The target was an HTH hxlR-type domain-containing protein from Bacteria, a family best known as DNA-binding regulators of transcription. The sequence shown may be one domain of it.

Target sequence: MERTSFAQMRCSLARGLDMIGDWWSPLIIRDLFLNLTHFDELVEDLGISRNLLTRRLKSLITNGIVERVAYQQRPVRYAYRLTTAGRDLVPAILALTAWGDRWARPREGSPILFVHESCGHQFEPTVTCSVCAAAISAEAVKPVPGPGGAAKPGTMLVAERLRAARPHKPVA

The site lay mostly on target helices, around F39 and D40, then R50 to K58 and I61, with S49 in a loop beside them. Strand residues R68, R77, Y78 and Y80 and loop residue V76 bordered it. The surface therefore mixed positive charge (R50, R55, K58, R68, R77), polar groups (N51, T54) and greasy or aromatic patches (F39, L57, I61, Y78, Y80).

The binder was a 65-residue minibinder, and each mutant was compared with the template, the best design so far. A model built the interfaces and binding was predicted by scoring them, so structures and outcomes alike were computed, not measured. Whether any of these designs really binds is unknown.

Starting template: MITLEEFLEIVDEMAEFLFENGYDSDETIDELIREELREQGIDESDPRFQEYFDEAKEIQRRRRQ

Modelled complex:
């Protein structure tokens, strides 16, 4: 019913959230990442109604985040897996989980811990700069105007204020 | 405003999805229809409710035969 579509917004965050849809979708993506790939497993693990799961899976498939794979033909039965776009969401979901562990922690502690395969350590994901690998904090980010900046829903004032406040610096 | 035809198409697609995952009981189909009516903003006081429910139920009943 009432989920607002962000398709008319210019900002990438709003458009990404539109592809994800609602609060169930990150949990579904997490479970698929954890190899709960069958419909019954998702229903059992999440406590989600079958109809709501159907709607979310169909939407995630339409948006290219999830794909279905037949594992039986008579009658046809499907399992589900993440696409490349879906797998690319996993680090963001893990970062959100880490934030939840700090600020909304269950009393018994985290129910799932993660080990980084490359180094063998239990880890907490960090967000780093793709150029210099340094960690990113809210205090160390300066927004600048981008080529898609316009006074549209999602950036009504932001685009205008960034243009008005800019000094333009030549790239060396 | 969703039409009856559009509503029936949505229910049919969702019922087929549930069927392909092993869920085809009368109770599941009733639940599907009621939840989809709610999703479309058609509560039990809406003049469309009974017609949409009855038509969807009958179509899904016939498909299971």
């Amino acid at each position: 019913m009432e989920r607002t579509s962000f398709a008319q917004m210019r900002c990438s965050l709003a458009r990404g959230l539109d592809m994800i849809g609602d609060w169930w979708s990150p949990l579904i993506i997490r479970d698929l990442f954890l190899n709960l790939t069958h419909f019954d497993e998702l229903v059992e693990d999440l406590g989600i109604s079958r109809n709501l799961l159907t709607r979310r899976l169909k939407s995630l498939i339409t948006n290219g985040i999830v794909e279905r794979v037949a594992y039986q033909q008579r009658p046809v039965r499907y399992a589900y897996r993440l696409t490349t776009a879906g797998r690319d969401l996993v680090p963001a979901i893990l970062a959100l989980t880490a934030w939840g562990d700090r600020w909304a922690r269950p009393r018994e502690g985290s129910p799932i811990l993660f080990v980084h395969e490359s180094c063998g350590h239990q880890f907490e994901p960090t967000v780093t700069c793709s150029v210099c690998a340094a960690a990113i904090s809210a205090e160390a980010v300066k927004p600048v105007p981008g080529p898609g900046g316009a006074a549209k829903p999602g950036t009504m004032l932001v685009a205008e204020r960034l243009r008005a406040a800019r000094p333009h610096k030549p790239v060396a | 405003m969703i039409t009856l035809e559009e509503f029936l198409e949505i229910v049919d697609e969702m019922a087929e999805f549930l069927f392909e995952n092993g869920y085809d009981s009368d109770e599941t189909i009733d639940e599907l229809i009621r939840e989809e009516l709610r999703e479309q903003g058609i509560d039990e006081s809406d003049p469309r409710f009974q017609e949409y429910f009855d038509e969807a139920k009958e179509i899904q009943r016939r498909r299971r035969q």

The model had not settled on a trustworthy placement for this template, so its contacts could not be read.

### Mutant 1: N21M

The binder was altered by N21M, near the end of helix 1. Its predicted grip on the target was thereby loosened. The mutation exchanged a polar side chain for a longer, greasy one, but neither version had a reliable placement, so no contact could account for the drop. The template stayed as it was.

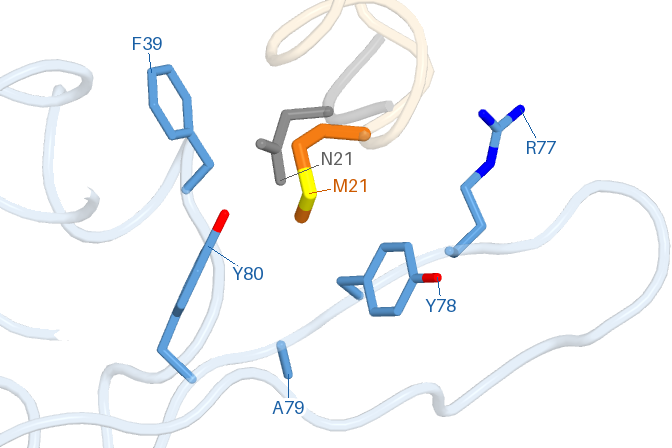
N21M on the binder, with the old side chain in gray, the new one in orange and target residues F39, R77, Y78, A79 and Y80 in blue. In every panel, a dashed line is a polar contact in that particular model; the text counts only contacts that most of the models share.

### Mutant 2: E36K

E36K on the binder: predicted binding down vs. the template. This helix 2 mutation reversed a charge, from negative to positive. A positive side chain might be expected to suit an arginine-rich surface poorly, but without a dependable pose that remained a general expectation. The mutant was not carried forward.

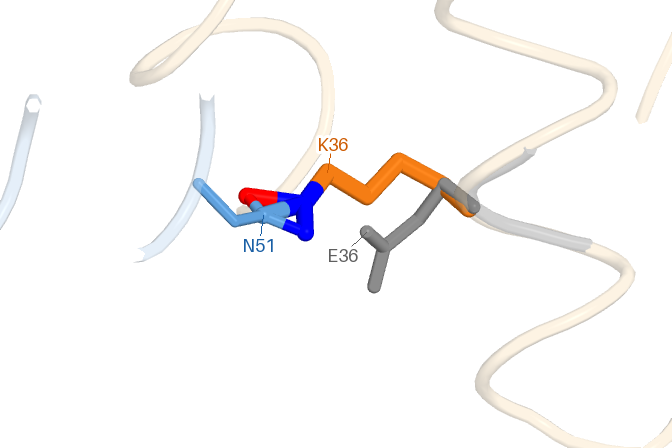
E36K, with the old binder laid onto the new pose, near target residue N51.

### Mutant 3: E39D

Computed E39D vs. the template; outcome flat for binding. Further along helix 2, the mutation kept the negative charge and shortened the side chain by one carbon. The change was mild, but the contacts were too uncertain to say whether position 39 met the target at all. The template was kept.

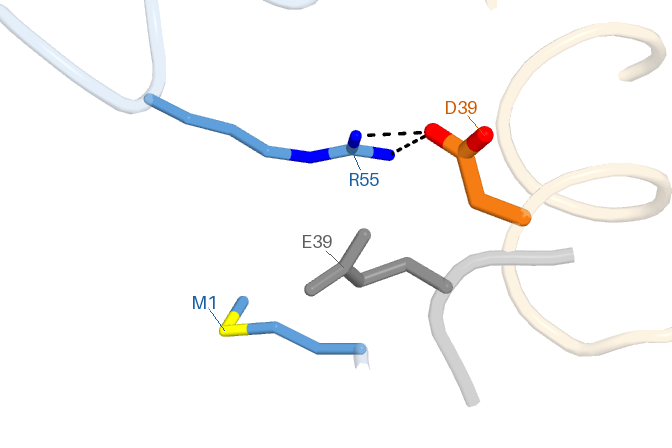
E39D on the binder, with target residues M1 and R55.

### Mutant 4: E35Q

Once E35Q was made, the predicted interaction with the target was preserved about as in the template. Glutamine is nearly the same size as glutamate and still polar, but carries no charge. Losing that charge in helix 2 made no clear difference, and the unsettled pose offered no explanation. The template did not change.

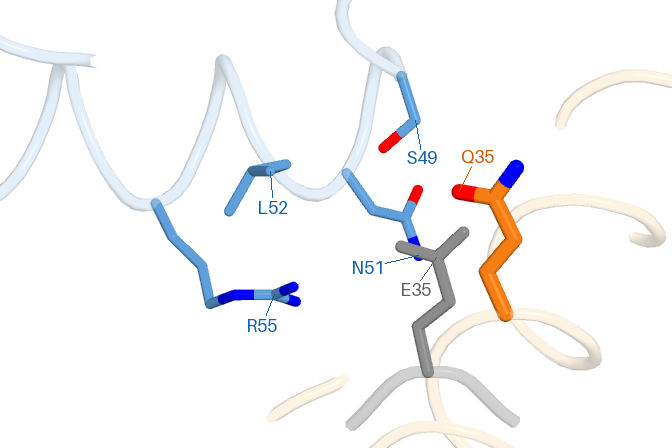
E35Q on the binder, with target residues S49, N51, L52 and R55.

### Mutant 5: M14Q

The binder was altered by M14Q, in the middle of helix 1. Its predicted grip on the target was thereby kept about as it was. A greasy side chain became a polar one of similar length. With no settled pose before or after, this result said little about what position 14 needed. The template again stayed.

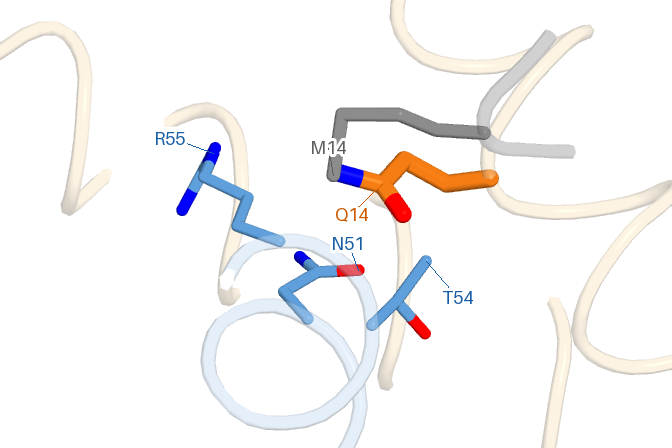
M14Q on the binder, with target residues N51, T54 and R55.

### Mutant 6: L32M

L32M on the binder: predicted binding far up vs. the template. The interface could now be read. M32, in helix 2, lay against the target's N51, and its backbone hydrogen-bonded to that residue. Methionine is greasy like leucine but more flexible, which may have helped it fit. With no readable contacts beforehand, the size of the gain remained largely unexplained. L32M became part of the template.

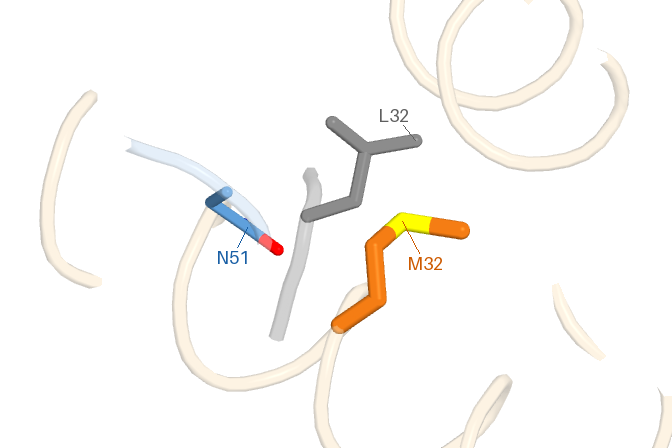
L32M on the binder, with target residue N51.

### Mutant 7: Y23R

Computed Y23R vs. the template; outcome strongly negative for binding. In the loop after helix 1, Y23 had rested against the target's F39, D40 and R50. R23 formed a salt bridge with D40 but lost F39 and sat near R50, whose charge matched its own. M14 also gained contact with R55. The likely reason for the drop was the lost aromatic contact together with repulsion from R50. The template kept Y23.

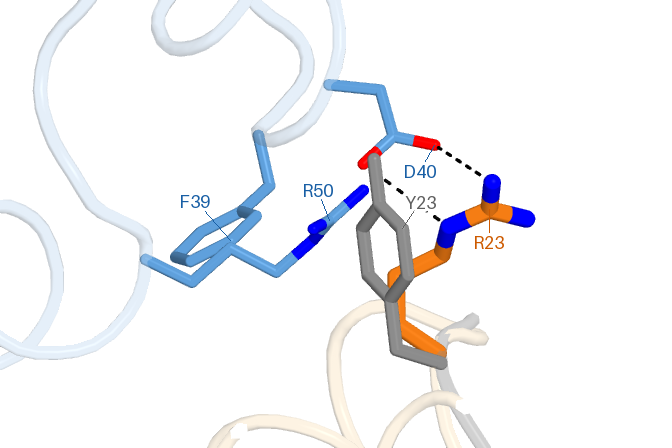
Y23R on the binder, with target residues F39, D40 and R50.

### Mutant 8: I10A+M14L+T28S

Once I10A+M14L+T28S was made, the predicted interaction with the target was strengthened. In helix 1, position 10 had no steady target contact before or after. M14 had packed against N51 and T54; L14 covered R55 as well. At the start of helix 2, S28 touched R50 only lightly, where T28 had packed against it. Elsewhere, E13 lost a salt bridge with K58 and F19 lost its contact with P75. The broader contact of L14 may have helped, but the three mutations were not separated. All three entered the template.

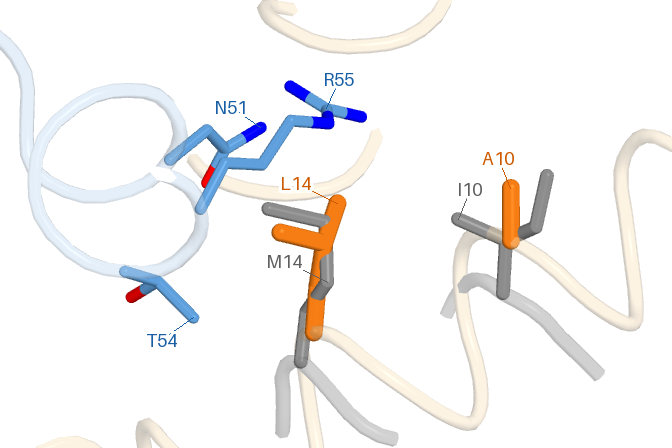
M14L and I10A on the binder, with target residues N51, T54 and R55.

### Mutant 9: E36S

The binder was altered by E36S. Its predicted grip on the target was thereby greatly loosened. E36 had formed a salt bridge with the target's R55; the short, uncharged S36 hydrogen-bonded to N51 instead. Salt bridges appeared from E13 to K58 and from E39 to R55, and F19 regained P75, yet the prediction still fell sharply. Losing the negative charge at position 36 was the likeliest cause. E36 was retained.

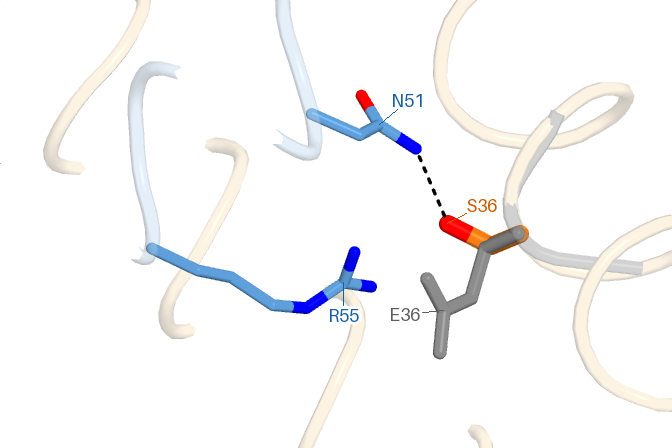
E36S on the binder, with target residues N51 and R55.

### Mutant 10: E20P+N21E+Y23G

E20P+N21E+Y23G on the binder: predicted binding far down vs. the template. E20 had paired with R68 and packed on Y78, N21 had packed on F39 and Y80 and hydrogen-bonded to Y80, and Y23 had covered F39 and R50. The mutant had no reliable placement. Proline tends to disrupt helices and glycine has no side chain, so both changes may have contributed, but the shares could not be divided. The template was unchanged.

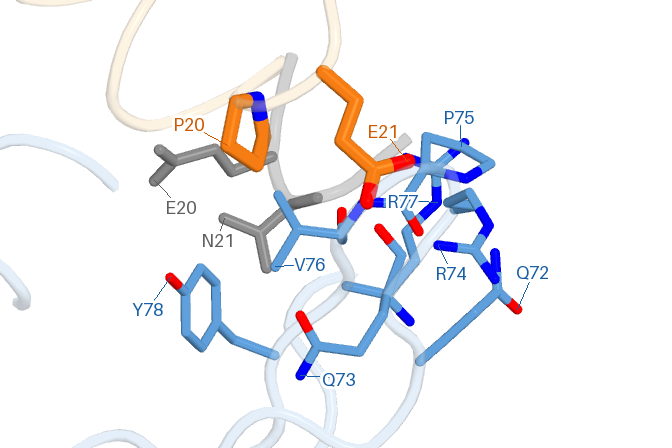
N21E and E20P, with the mutant laid onto the earlier design's pose, near target residues Q72, Q73, R74, P75, V76, R77 and Y78.

### Mutant 11: L18Q

Computed L18Q vs. the template; outcome positive for binding. In helix 1, L18 had packed on the target's F39 and R50. Q18 gave up F39, kept R50, and hydrogen-bonded to R50, N51 and T54. The backbone of S28 also gained a hydrogen bond to R50, and E35 gained one to the backbone of N51. A polar side chain probably suited these polar neighbors better than a greasy one. L18Q joined the template.

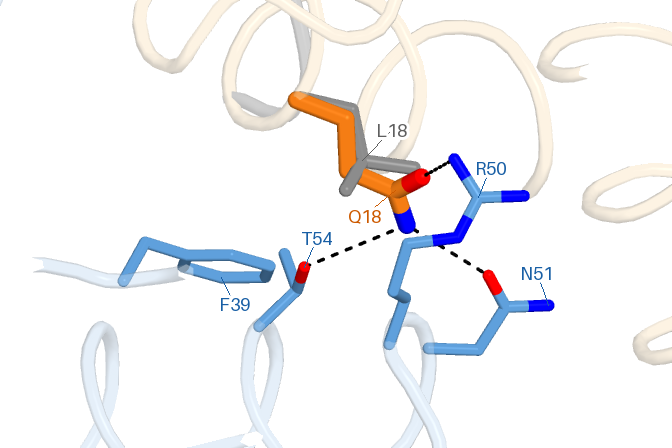
L18Q on the binder, with target residues F39, R50, N51 and T54.

### Mutant 12: F17V

Once F17V was made, the predicted interaction with the target was preserved about as in the template. F17, in helix 1, had packed on F39, T54, L57, K58, I61 and Y80; the smaller V17 kept only F39, T54 and K58. E13 gained a backbone hydrogen bond to K58, while E35 lost its bond to the backbone of N51. The lost contacts would suggest a drop, so they did not explain the flat result. F17 stayed.

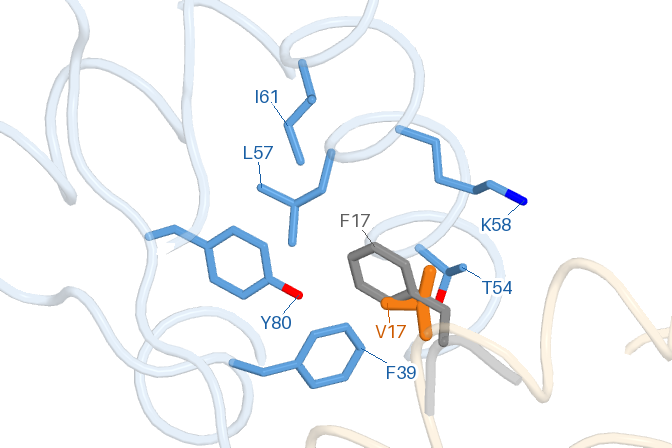
F17V on the binder, with target residues F39, T54, L57, K58, I61 and Y80.

### Mutant 13: L14G

The binder was altered by L14G. Its predicted grip on the target was thereby greatly loosened. L14 had packed on N51, T54 and R55, whereas G14 only brushed T54. E36 gained a hydrogen bond to N51 and E39 a salt bridge with R55, without making up the difference. With no side chain, glycine left little to fill the space, the probable reason for the fall. L14 remained.

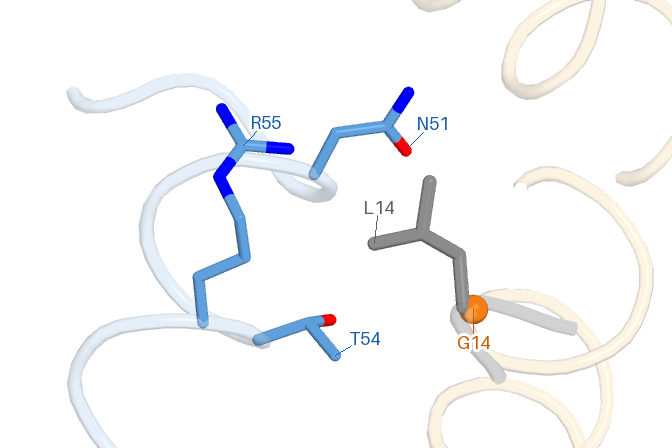
L14G on the binder, with target residues N51, T54 and R55.

### Mutant 14: Q18H

Q18H on the binder: predicted binding down vs. the template. H18 still packed on R50 and hydrogen-bonded to N51 and T54, but no longer to R50. The S28 backbone bond to R50 and the E35 bond to the backbone of N51 also disappeared. Histidine is polar too, so the drop probably reflected this thinner set of hydrogen bonds. Q18 was kept.

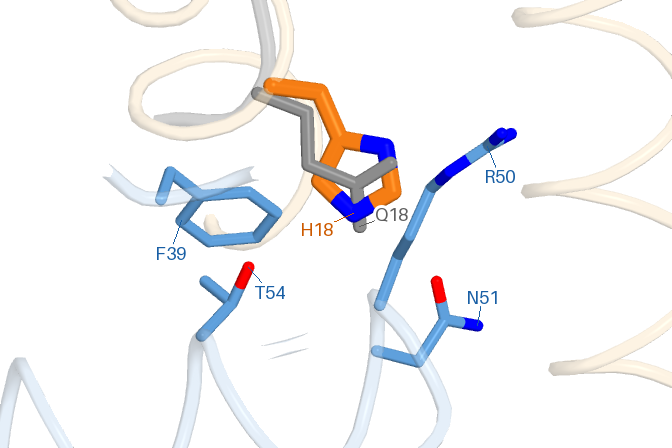
Q18H on the binder, with target residues F39, R50, N51 and T54.

### Mutant 15: L14E+F17W+G22D

Computed L14E+F17W+G22D vs. the template; outcome strongly negative for binding. L14 had packed on N51, T54 and R55, F17 on a broad patch from F39 to Y80, and G22, in the loop, had only grazed R77. The mutant had no dependable pose. Replacing greasy L14 with a charged residue was a plausible contributor, but the three mutations could not be told apart. The template stood.

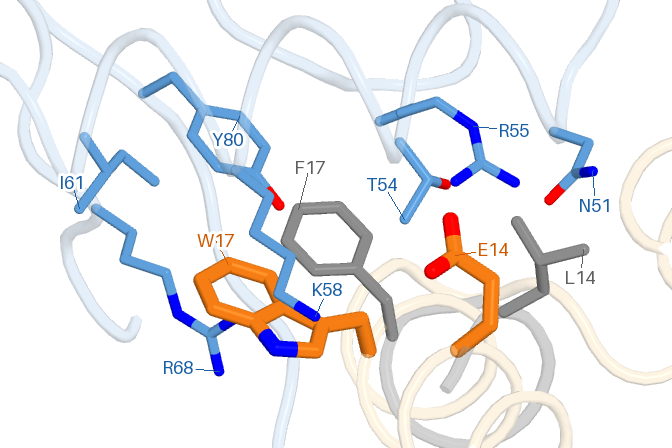
F17W and L14E on the binder, with target residues N51, T54, R55, K58, I61, R68 and Y80.

### Mutant 16: S28D

Once S28D was made, the predicted interaction with the target was preserved about as in the template. D28 kept the backbone hydrogen bond to R50 and added a salt bridge with it, while E35 gained contact with S49. R50 was already paired with the binder's E31, so a second negative charge may have been redundant. S28 stayed in place.

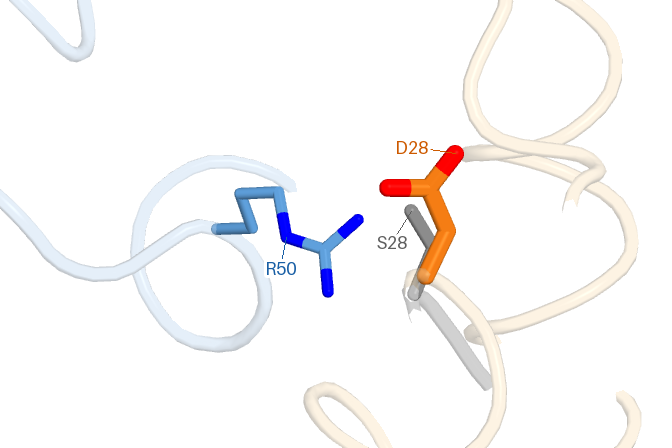
S28D on the binder, with target residue R50.

### Mutant 17: E35D

The binder was altered by E35D. Its predicted grip on the target was thereby kept about as it was. E35 had hydrogen-bonded to S49 and to the backbone of N51 while packing on N51; the shorter D35 kept only the packing. Those hydrogen bonds therefore seemed to add little to the prediction. The template retained E35.

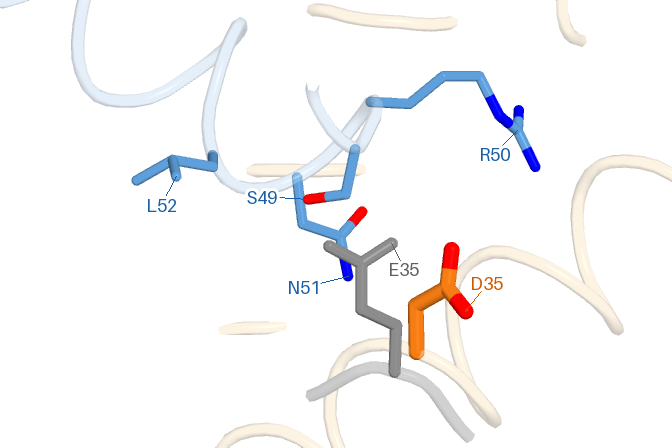
E35D on the binder, with target residues S49, R50, N51 and L52.

### Mutant 18: Q18F

Q18F on the binder: predicted binding down vs. the template. F18 packed on R50 and N51 but could not replace the side-chain hydrogen bonds of Q18 to R50, N51 and T54. Contacts to R50 from S28 and E31 were lost too, as was the E35 bond to N51. Greasy bulk was probably a poor substitute for polar pairing here. Q18 was kept.

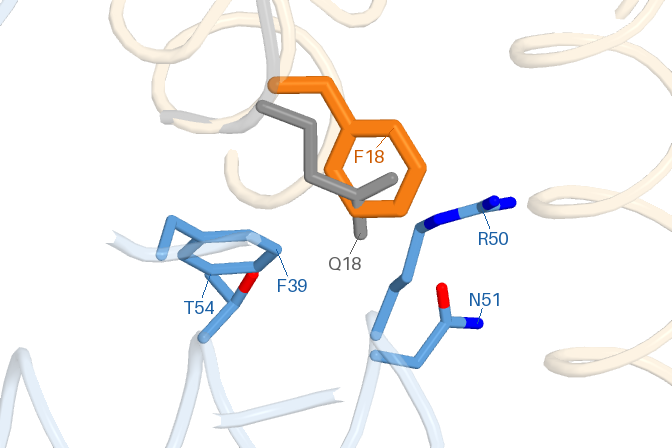
Q18F on the binder, with target residues F39, R50, N51 and T54.

### Mutant 19: E31D

Computed E31D vs. the template; outcome flat for binding. E31, in helix 2, had formed a salt bridge with R50. D31, one carbon shorter, scarcely reached it, while E35 gained contact with S49. The lost salt bridge was not matched by a predicted loss, so the contacts left the result unexplained. E31 stayed.

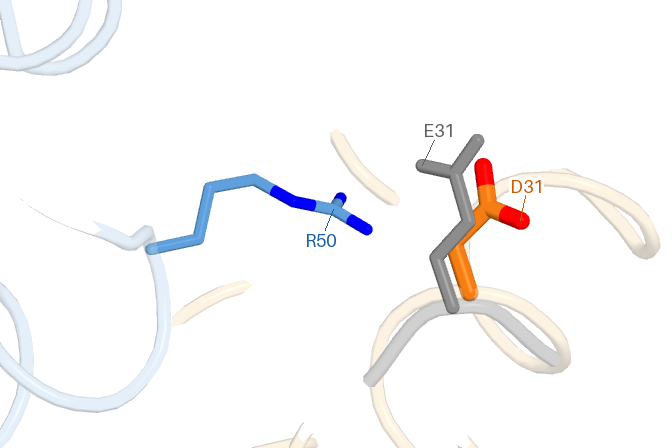
E31D on the binder, with target residue R50.

### The best design

The best design was the template that emerged from L18Q, carrying I10A, M14L, L18Q, T28S and L32M. Its predicted binding was far above that of the starting design, and its modelled interface was confident.

Final sequence: MITLEEFLEAVDELAEFQFENGYDSDESIDEMIREELREQGIDESDPRFQEYFDEAKEIQRRRRQ

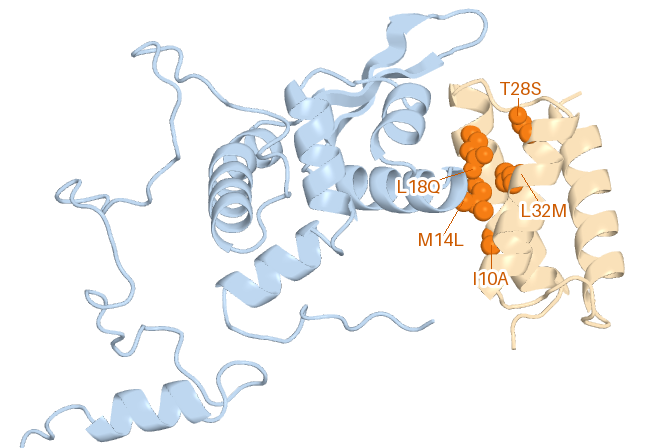
The whole final complex, with the target in pale blue, the binder in pale orange and the side chains that differ from the start as orange spheres.

### What this target wants from a binder

The predictions favored a binder whose helix 1 offered a greasy side chain at position 14, against N51, T54 and R55, and a glutamine at 18, hydrogen-bonding to R50, N51 and T54. Leucine, histidine and phenylalanine all ranked below glutamine there. At 14, glycine was strongly disfavored; glutamine had looked neutral, but only before the pose was settled.

They also favored an aromatic residue at 23, against F39 and R50, and a negative charge at 36, facing R55. Methionine at 32 came with the largest gain, for reasons the contacts only partly showed. E20 and N21 made good contacts with R68, Y78, F39 and Y80, but their individual worth was never isolated in a settled pose.

Other positions looked forgiving: valine was tolerated at 17, and aspartate at 28, 31 and 35. More contacts did not always mean a better prediction.

The predictions advised against placing positive charge beside R50, removing the negative charge that faces R55, or emptying the space at 14. Changes that combined proline at 20 or a charge at 14 with other mutations also fared badly, though which mutation was to blame stayed open.